# Mutating a nanobody against a Burkholderiales cupin

An arginine stood out on one strand of the target, a cupin type-2 domain-containing protein from Burkholderiales, at a site it shared with glycines, prolines and a few leucines and charged residues. All structures and effects described here came from a prediction model, not from measurement, and real binding may differ.

Target sequence: MNVTRSHEGQTVQVLGDRVTIKLPSDQSTHGLSIVTVHVPPGSGTPCVTHAQEEEVYFVLEGELLMHTPTERHHLQAGDMVHLPPLTPHGYRNPGEQPACFLAWTVGGPMDRFFVKMAESVHELPRDLDRMQAVMAEHGVECVS

Starting nanobody: EVQLVESGGGLVQAGGSLRLSCVASGIELSHGYTAWYRQPPGNERDWVATIYNGRKNYADSVKGRFTVSRDNAKNTLYLQMNSLEPEDTATYYCWDFLEQIWGQGTLVTVSS

Structure prediction before any mutation:
């Protein structure tokens, strides 16, 4: 039994979001990773696909807008979204309060992707090429 | 439909000023990354200014002359351009990182 407390876990800054790794994929027999994502007002990600990873987001606090070029789904605390591989998705905090969601992933080490992003990408547009390289290396593609 | 619409371009004498606007529709502009780019005639798009997470950054060529700002209540990104030079002649575009979308552009022509 391995307990991770609320204040524990490697924390990295991925652009505007604070990502805390609660279960690293390399400490899971089946490659499960679990993170929390703190999303300040107006922050989020572009719409992307993941080649291998299956994800679930569960909203813990605040609001989360899930978006694609053709869809928008507003989530509140307690709501969940399931993201099979190759499912287009982005998220944004549309509110004026912080949002937080739990994400768990299987099929690939998304926790390592977040760490690599945090190490390589500090400021846009200066680091855009580095961001694209890290995304490509981890099978993450932008959808437009 | 998500759109970014630039306005405020035109012909101006060197040393003059213009204020460009970019109005977003179909989305609310974020506290995240939004930017101004420009494309001089016959050249590639160049980065001009970014507003990101409260920080403002500028290309060296415009630093001290241009100011980027955002009015979230009006869902509008602004570029104040002062002390314009002929080399600032370009089509100016706004860009939103989260939507990965460009506006159609507004032409700025600076005459000597």
């Amino acid at each position: 039994m391995n307990v991770t407390r609320s204040h524990e876990g490697q924390t990295v800054q991925v652009l505007g979001d604070r990502v805390t790794i609660k279960l690293p994929s390399d400490q899971s027999t089946h490659g499960l990773s679990i993170v929390t994502v703190h999303v300040p007002p107006g922050s989020g990600t572009p719409c992307v696909t993941h080649a291998q990873e299956e994800e679930v987001y569960f909203v813990l606090e605040g609001e989360l807008l899930m978006h694609t070029p053709t869809e928008r789904h507003h989530l509140q605390a307690g709501d969940m979204v399931h993201l099979p591989p190759l499912t287009p998705h982005g998220y944004r905090n549309p509110g004026e309060q912080p949002a937080c969601f739990l994400a768990w992933t299987v099929g690939g080490p998304m926790d390592r992707f977040f760490v690599k992003m945090a190490e390589s990408v500090h400021e846009l547009p200066r680091d855009l090429d580095r961001m694209q390289a890290v995304m490509a290396e981890h099978g993450v593609e932008c959808v437009s | 439909e998500v759109q970014l619409v630039e306005s405020g371009g035109g012909l101006v004498q060197a040393g003059g000023s213009l204020r460009l606007s970019c109005v977003a529709s179909g989305i609310e502009l974020s506290h995240g990354y939004t930017a101004w780019y420009r494309q001089p005639p016959g050249n590639e798009r160049d980065w001009v200014a970014t507003i990101y997470n409260g920080r403002k950054n500028y290309a060296d060529s415009v630093k001290g002359r241009f100011t980027v700002s955002r009015d979230n209540a009006k869902n509008t990104l602004y570029l104040q351009m002062n002390s314009l030079e002929p080399e600032d002649t370009a089509t100016y575009y706004c860009w939103d990182f989260l939507e990965q979308i460009w506006g159609q552009g507004t032409l700025v022509t600076v005459s000597s």

Residues were numbered sequentially along each chain, without an antibody scheme. Each round was built on the current lead and compared with it.

## Round 1: Phe97Gln

Glutamine replaced Phe97 in the binder's CDR3, whose contacts were unknown because the starting design could not be placed reliably. The mutant was predicted to bind worse and was dropped. Its placement was also uncertain, leaving no structural explanation.

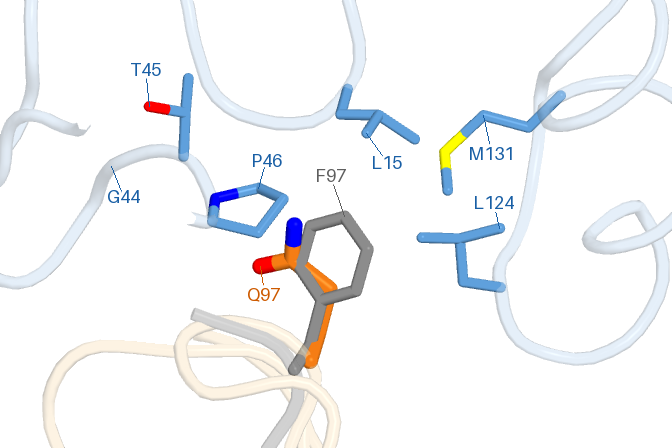
Phe97Gln, with the old side chain in gray, the new one in orange, and target residues including Leu15, Pro46 and Leu124 in blue. Here and below, any dashes link polar atoms that lie close in one sampled model; the description keeps to bonds found in a majority of the models.

## Round 2: Ser30Leu

Ser30 in CDR1, likewise without known partners, became leucine. Predicted binding hardly moved, so serine stayed. The added hydrophobic bulk did not settle the nanobody on the target.

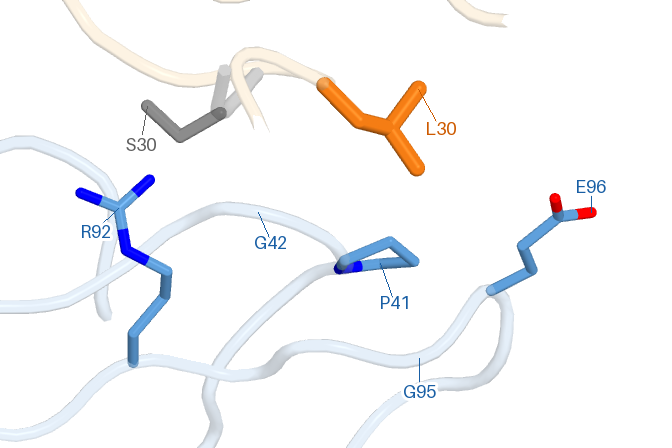
Ser30Leu with target Pro41, Gly42 and Gly95.

## Round 3: Leu98Val

Leu98 in CDR3, still without a dependable position, was shortened to valine. This mutation was expected to enhance affinity greatly, and the mutant became the current lead. The nanobody now had a defined pose, with Val98 nestled against target Gly44, Thr45, His67 and Arg92. A compact side chain probably suited this strand surface better than the longer leucine.

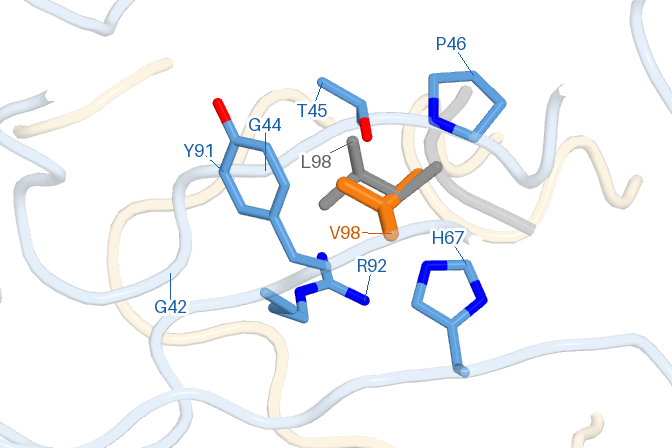
Leu98Val with target Gly44, Thr45, His67 and Arg92.

## Round 4: Thr50Ile + Asp96Glu + Phe97Leu

Thr50 in CDR2 had grazed target Leu124 and Pro125. In CDR3, Asp96 had formed a salt bridge with target Arg92, and Phe97 had rested against target Leu15, Pro46, Leu124 and Met131. The triple mutant came out behind in the prediction and was discarded.

Ile50 packed against target Leu124 and Glu96 kept the bridge, but Leu97 reached only Pro46. Binder Tyr52 also lost its contacts with target Gly16. Removing the broad aromatic ring was a plausible cost, though this round did not isolate it.

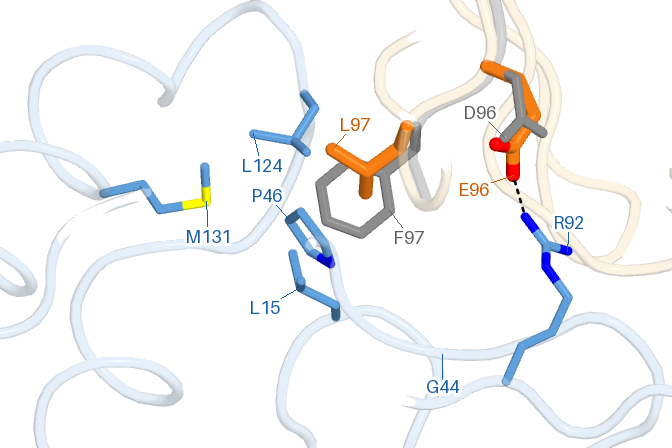
Phe97Leu + Asp96Glu with target Leu15, Pro46, Arg92 and Leu124.

## Round 5: Asn57Asp

Asn57 in CDR2 had touched and hydrogen-bonded to target Glu123. With aspartate there, the design was predicted to bind better and took over as the current lead.

Asp57 formed a salt bridge with target Arg126, apparently outweighing repulsion from Glu123. Binder Trp47 also met Arg126, while binder Ser30 and His31 engaged target Pro41, the latter through a hydrogen bond between backbones.

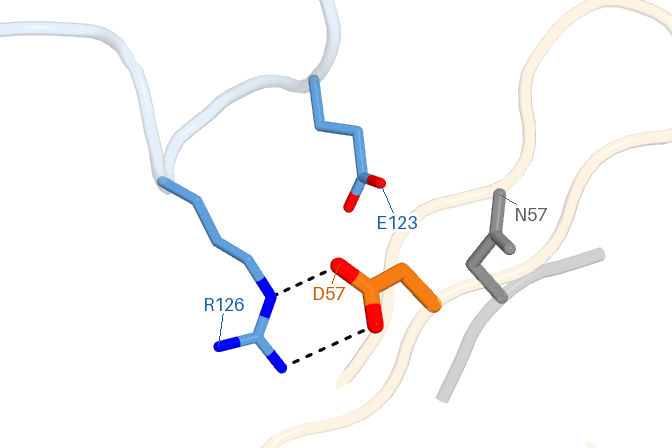
Asn57Asp with target Glu123 and Arg126.

## Round 6: Tyr58His + Val98Ile

The backbone of Tyr58 in CDR2 had hydrogen-bonded to target Arg126, and Val98 had occupied its strand patch. The pair of mutations was expected to hurt binding and was not kept.

His58 made no lasting contact, while Ile98 added target Ser43 to valine's partners. The CDR1 contacts with target Pro41 disappeared, as did binder Trp47's with Arg126. Isoleucine may have nudged the loops apart, but either mutation could have been responsible.

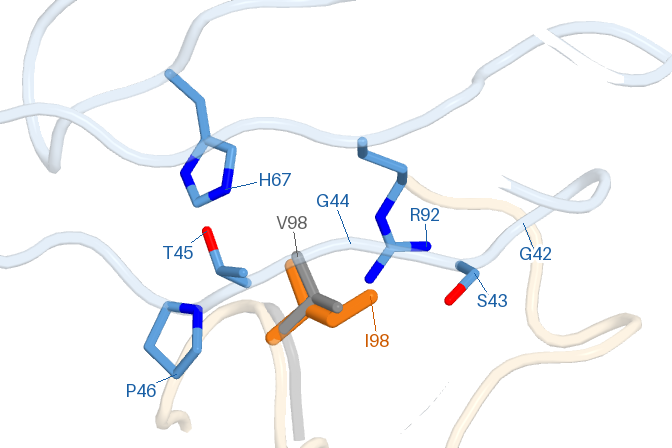
Val98Ile with target Ser43, Gly44, Thr45, His67 and Arg92.

## Round 7: Tyr33Arg

Tyr33 in CDR1, which lay against target Leu124, became arginine. The prediction came out level, and the current lead stood. Arg33 still touched Leu124, and new hydrogen bonds to target Glu96 and Ser43 elsewhere perhaps offset losses at Pro41 and the Leu124 backbone.

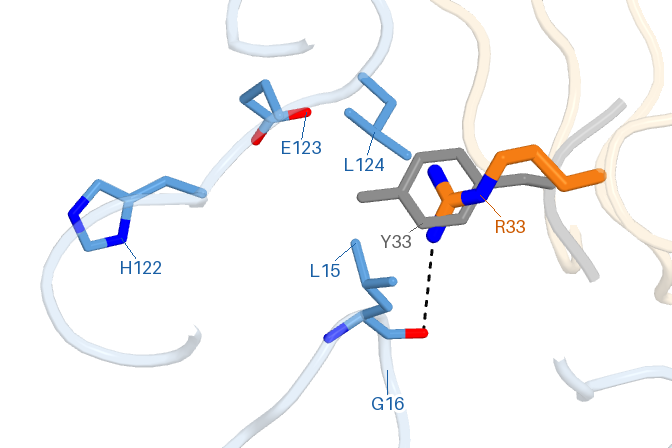
Tyr33Arg with target Leu15, Gly16 and Leu124.

## Round 8: Asp96Thr

Threonine replaced binder Asp96, the charged partner of target Arg92. The change was expected to reduce affinity sharply and was rejected.

Thr96 found no stable partner and the pose shifted. Despite new packing at target Pro125 and Leu128, the binder lost its bridge to Arg126 and its hold on Pro41. The charge pair with Arg92 therefore seemed to anchor the wider interface.

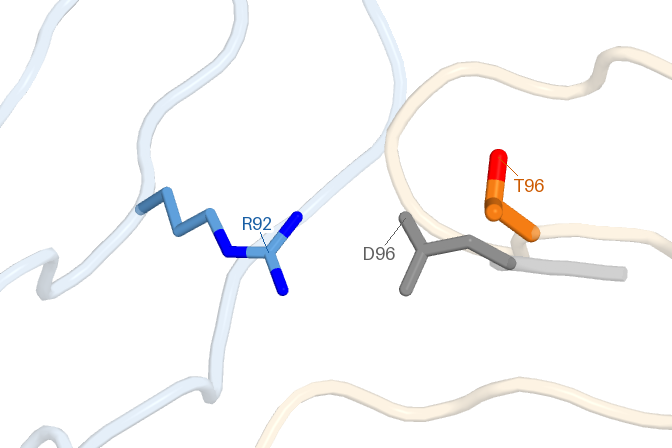
Asp96Thr with target Arg92.

## Round 9: Asp57Arg + Asp96Tyr + Glu99Tyr

Binder Asp57, Asp96 and Glu99 had bridged to target Arg126, Arg92 and Arg72, respectively. Replacing all three put the design far behind in the prediction, so the acids stayed.

Arg57 paired with target Glu123, Tyr96 only brushed Arg92, and Tyr99 leaned on His67. These contacts probably could not compensate for leaving the target's arginines unpaired, although the individual costs were not separable.

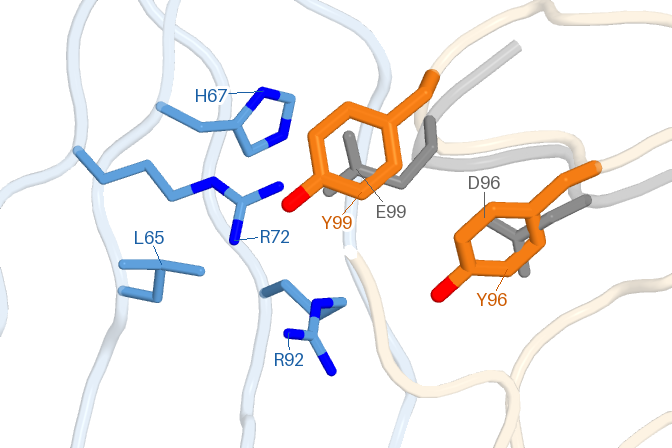
Glu99Tyr + Asp96Tyr with target His67, Arg72 and Arg92.

## Round 10: His31Met

His31 in CDR1 had packed against target Pro40 and Pro41 and bonded to the Pro41 backbone. Methionine was expected neither to help nor to hurt, and was not adopted. Met31 kept both interactions with Pro41, though hydrogen bonds to target Leu124 and Arg126 lapsed elsewhere. A backbone bond needs no particular side chain, which may explain the tolerance.

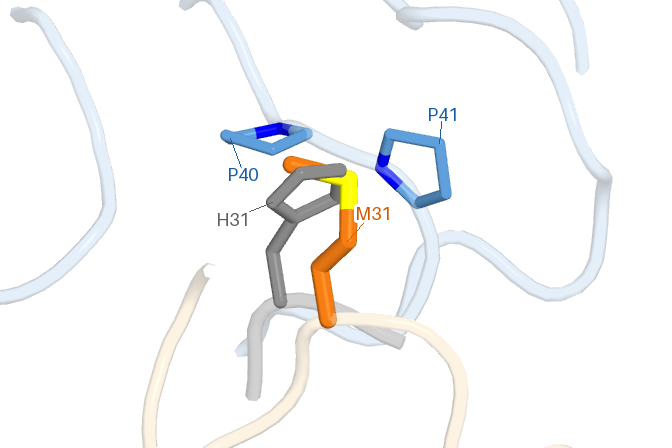
His31Met with target Pro40 and Pro41.

## Round 11: Glu28Arg + Tyr33Asn

In CDR1, Glu28 had sat near the like charge of target Glu96, and Tyr33 against target Leu124. Predicted affinity remained about the same, and neither mutation was carried forward. Arg28 gained a salt bridge with target Glu96, but Asn33 disengaged and the Pro41 contacts vanished, so gains and losses may have cancelled.

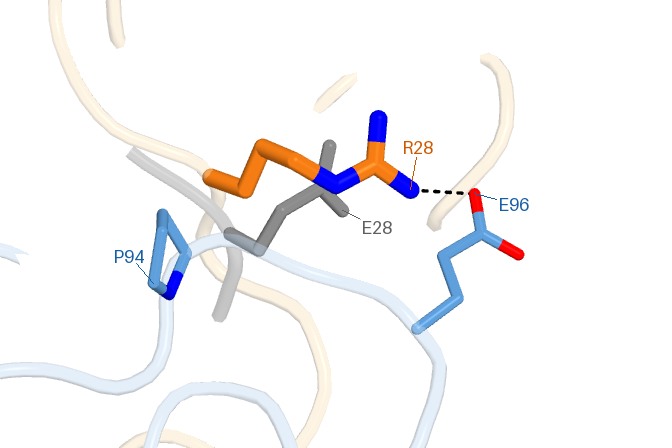
Glu28Arg with target Pro94 and Glu96.

## Round 12: Ser30Gly + Tyr52Phe + Val98Leu

Binder Ser30 had touched target Pro41, Tyr52 had covered target Leu15 and Gly16, and Val98 had filled the strand patch. This combination was predicted to bind far worse and was abandoned.

Gly30 lost contact, Phe52 moved to target Ser43, and Leu98 missed target His67. Given round 3, the return of leucine was the likeliest cause, though the other mutations may have contributed.

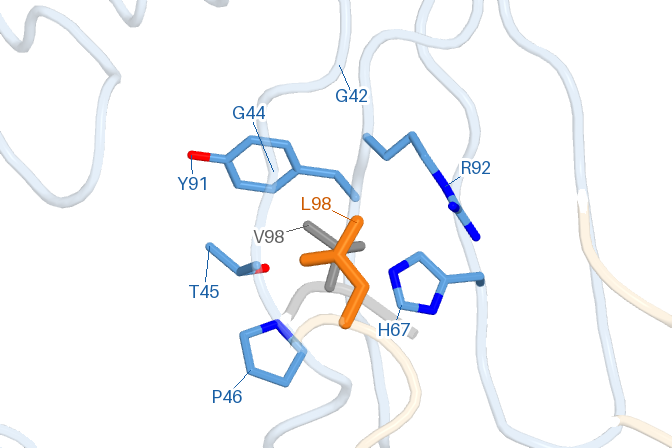
Val98Leu with target Gly44, Thr45, His67 and Arg92.

## Round 13: Tyr33His

Histidine took the place of binder Tyr33 beside target Leu124. It was expected to reduce affinity, and tyrosine remained. His33 still reached Leu124, but binder Ser30, Arg55 and Tyr58 lost their links to target Pro41, Glu123 and Arg126. Local packing did not explain the result, since asparagine had been tolerated in round 11 without that contact.

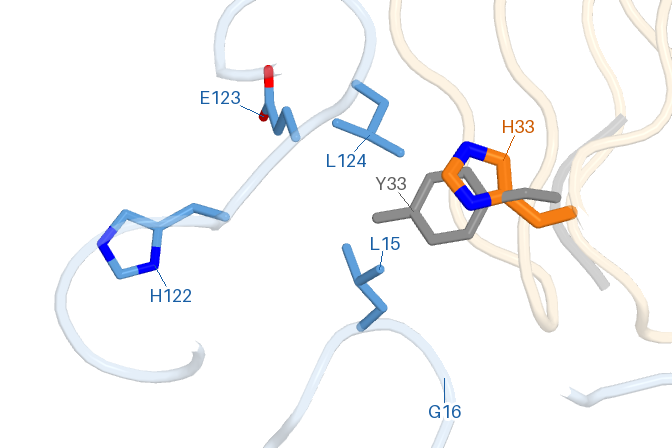
Tyr33His with target Leu15, Glu123 and Leu124.

## Round 14: His31Asp + Tyr33Arg + Tyr52Phe

Binder His31 had engaged target Pro40 and Pro41, Tyr33 had met Leu124, and Tyr52 had lain over Leu15 and Gly16. Together the mutations came out ahead in the prediction, and all entered the current lead.

Arg33 kept Leu124 and hydrogen-bonded to the backbone of target Leu15. Phe52 spanned target Leu15, Gly16 and Ser43, while Asp31 only skimmed Pro41 and Gly42. Arginine alone had made no clear difference, so the benefit may have come from a joint fit around Leu15.

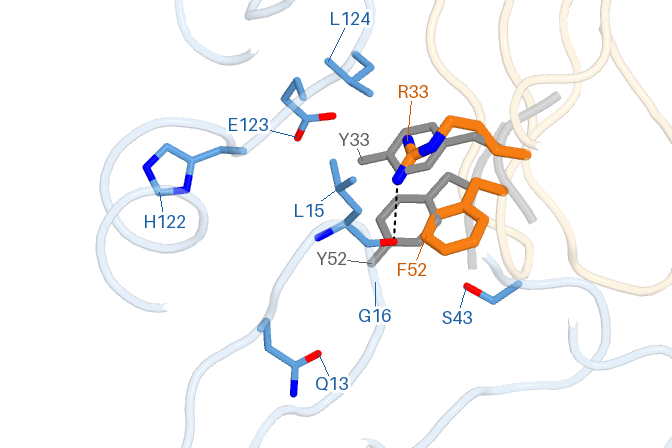
Tyr33Arg + Tyr52Phe with target Leu15, Gly16, Ser43 and Leu124.

## Round 15: Asn53Gln + Lys56Thr

Neither Asn53 nor Lys56 in CDR2 had touched the target consistently. Mutating both was expected to help binding, and the pair was carried forward. Gln53 packed against target Pro40 and hydrogen-bonded to the Pro41 backbone, whereas Thr56 stayed unengaged. Glutamine's extra reach was the likely reason, though it was not tested alone.

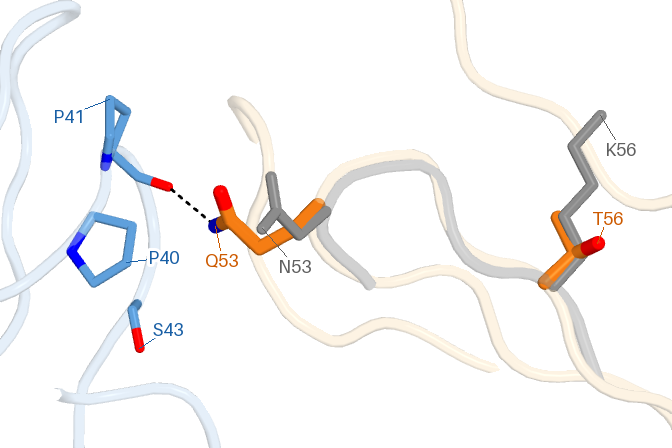
Asn53Gln + Lys56Thr with target Pro40, Pro41 and Ser43.

## Round 16: Ser30Gly + Asp31Tyr + Thr34Leu

In CDR1, Ser30 and Asp31 had made glancing contacts around target Pro41 and Gly42, and Thr34 had no regular partner. The mutant was predicted to bind worse and was set aside.

Tyr31 met target Pro41 and Glu96, while Gly30 and Leu34 held nothing, and binder Phe52 lost target Gly16. Added bulk or glycine's flexibility may have disturbed the neighboring loops.

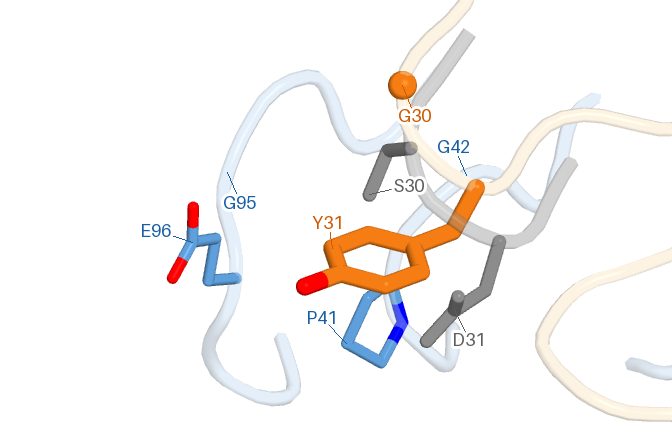
Asp31Tyr + Ser30Gly with target Pro41, Gly42, Gly95 and Glu96.

## The resulting design

The best design came from round 15 and carried His31Asp + Tyr33Arg + Tyr52Phe + Asn53Gln + Lys56Thr + Asn57Asp + Leu98Val. It was predicted to bind far better than the start, with a confidently modelled interface.

Final sequence: EVQLVESGGGLVQAGGSLRLSCVASGIELSDGRTAWYRQPPGNERDWVATIFQGRTDYADSVKGRFTVSRDNAKNTLYLQMNSLEPEDTATYYCWDFVEQIWGQGTLVTVSS

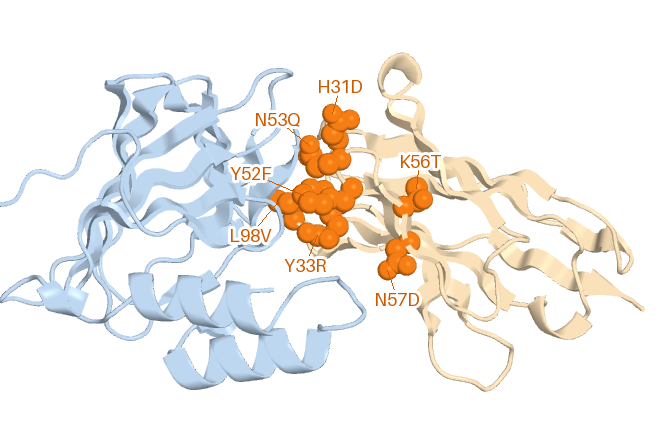
The final complex, with the target in pale blue, the binder in pale orange, and side chains that differ from the start as orange spheres.

## What this target wants from a binder

The predictions favored acids facing the target's arginines: binder Asp96 at Arg92 above all, Asp57 at Arg126 and, less directly tested, Glu99 at Arg72. They also favored a compact valine at binder position 98 against the strands, and an aromatic ring at 97 across target Leu15, Pro46 and Leu124.

Around this core, the preferred combinations placed binder Phe52 over target Leu15 and Gly16, and long hydrogen-bond donors, Arg33 and Gln53, at the target's backbone. Binder position 31 was more forgiving.

The predictions disfavored removing the acid at binder position 96, enlarging Val98, giving up the ring at 97, or placing histidine at 33. A new local contact often brought no predicted gain when established ones were lost elsewhere.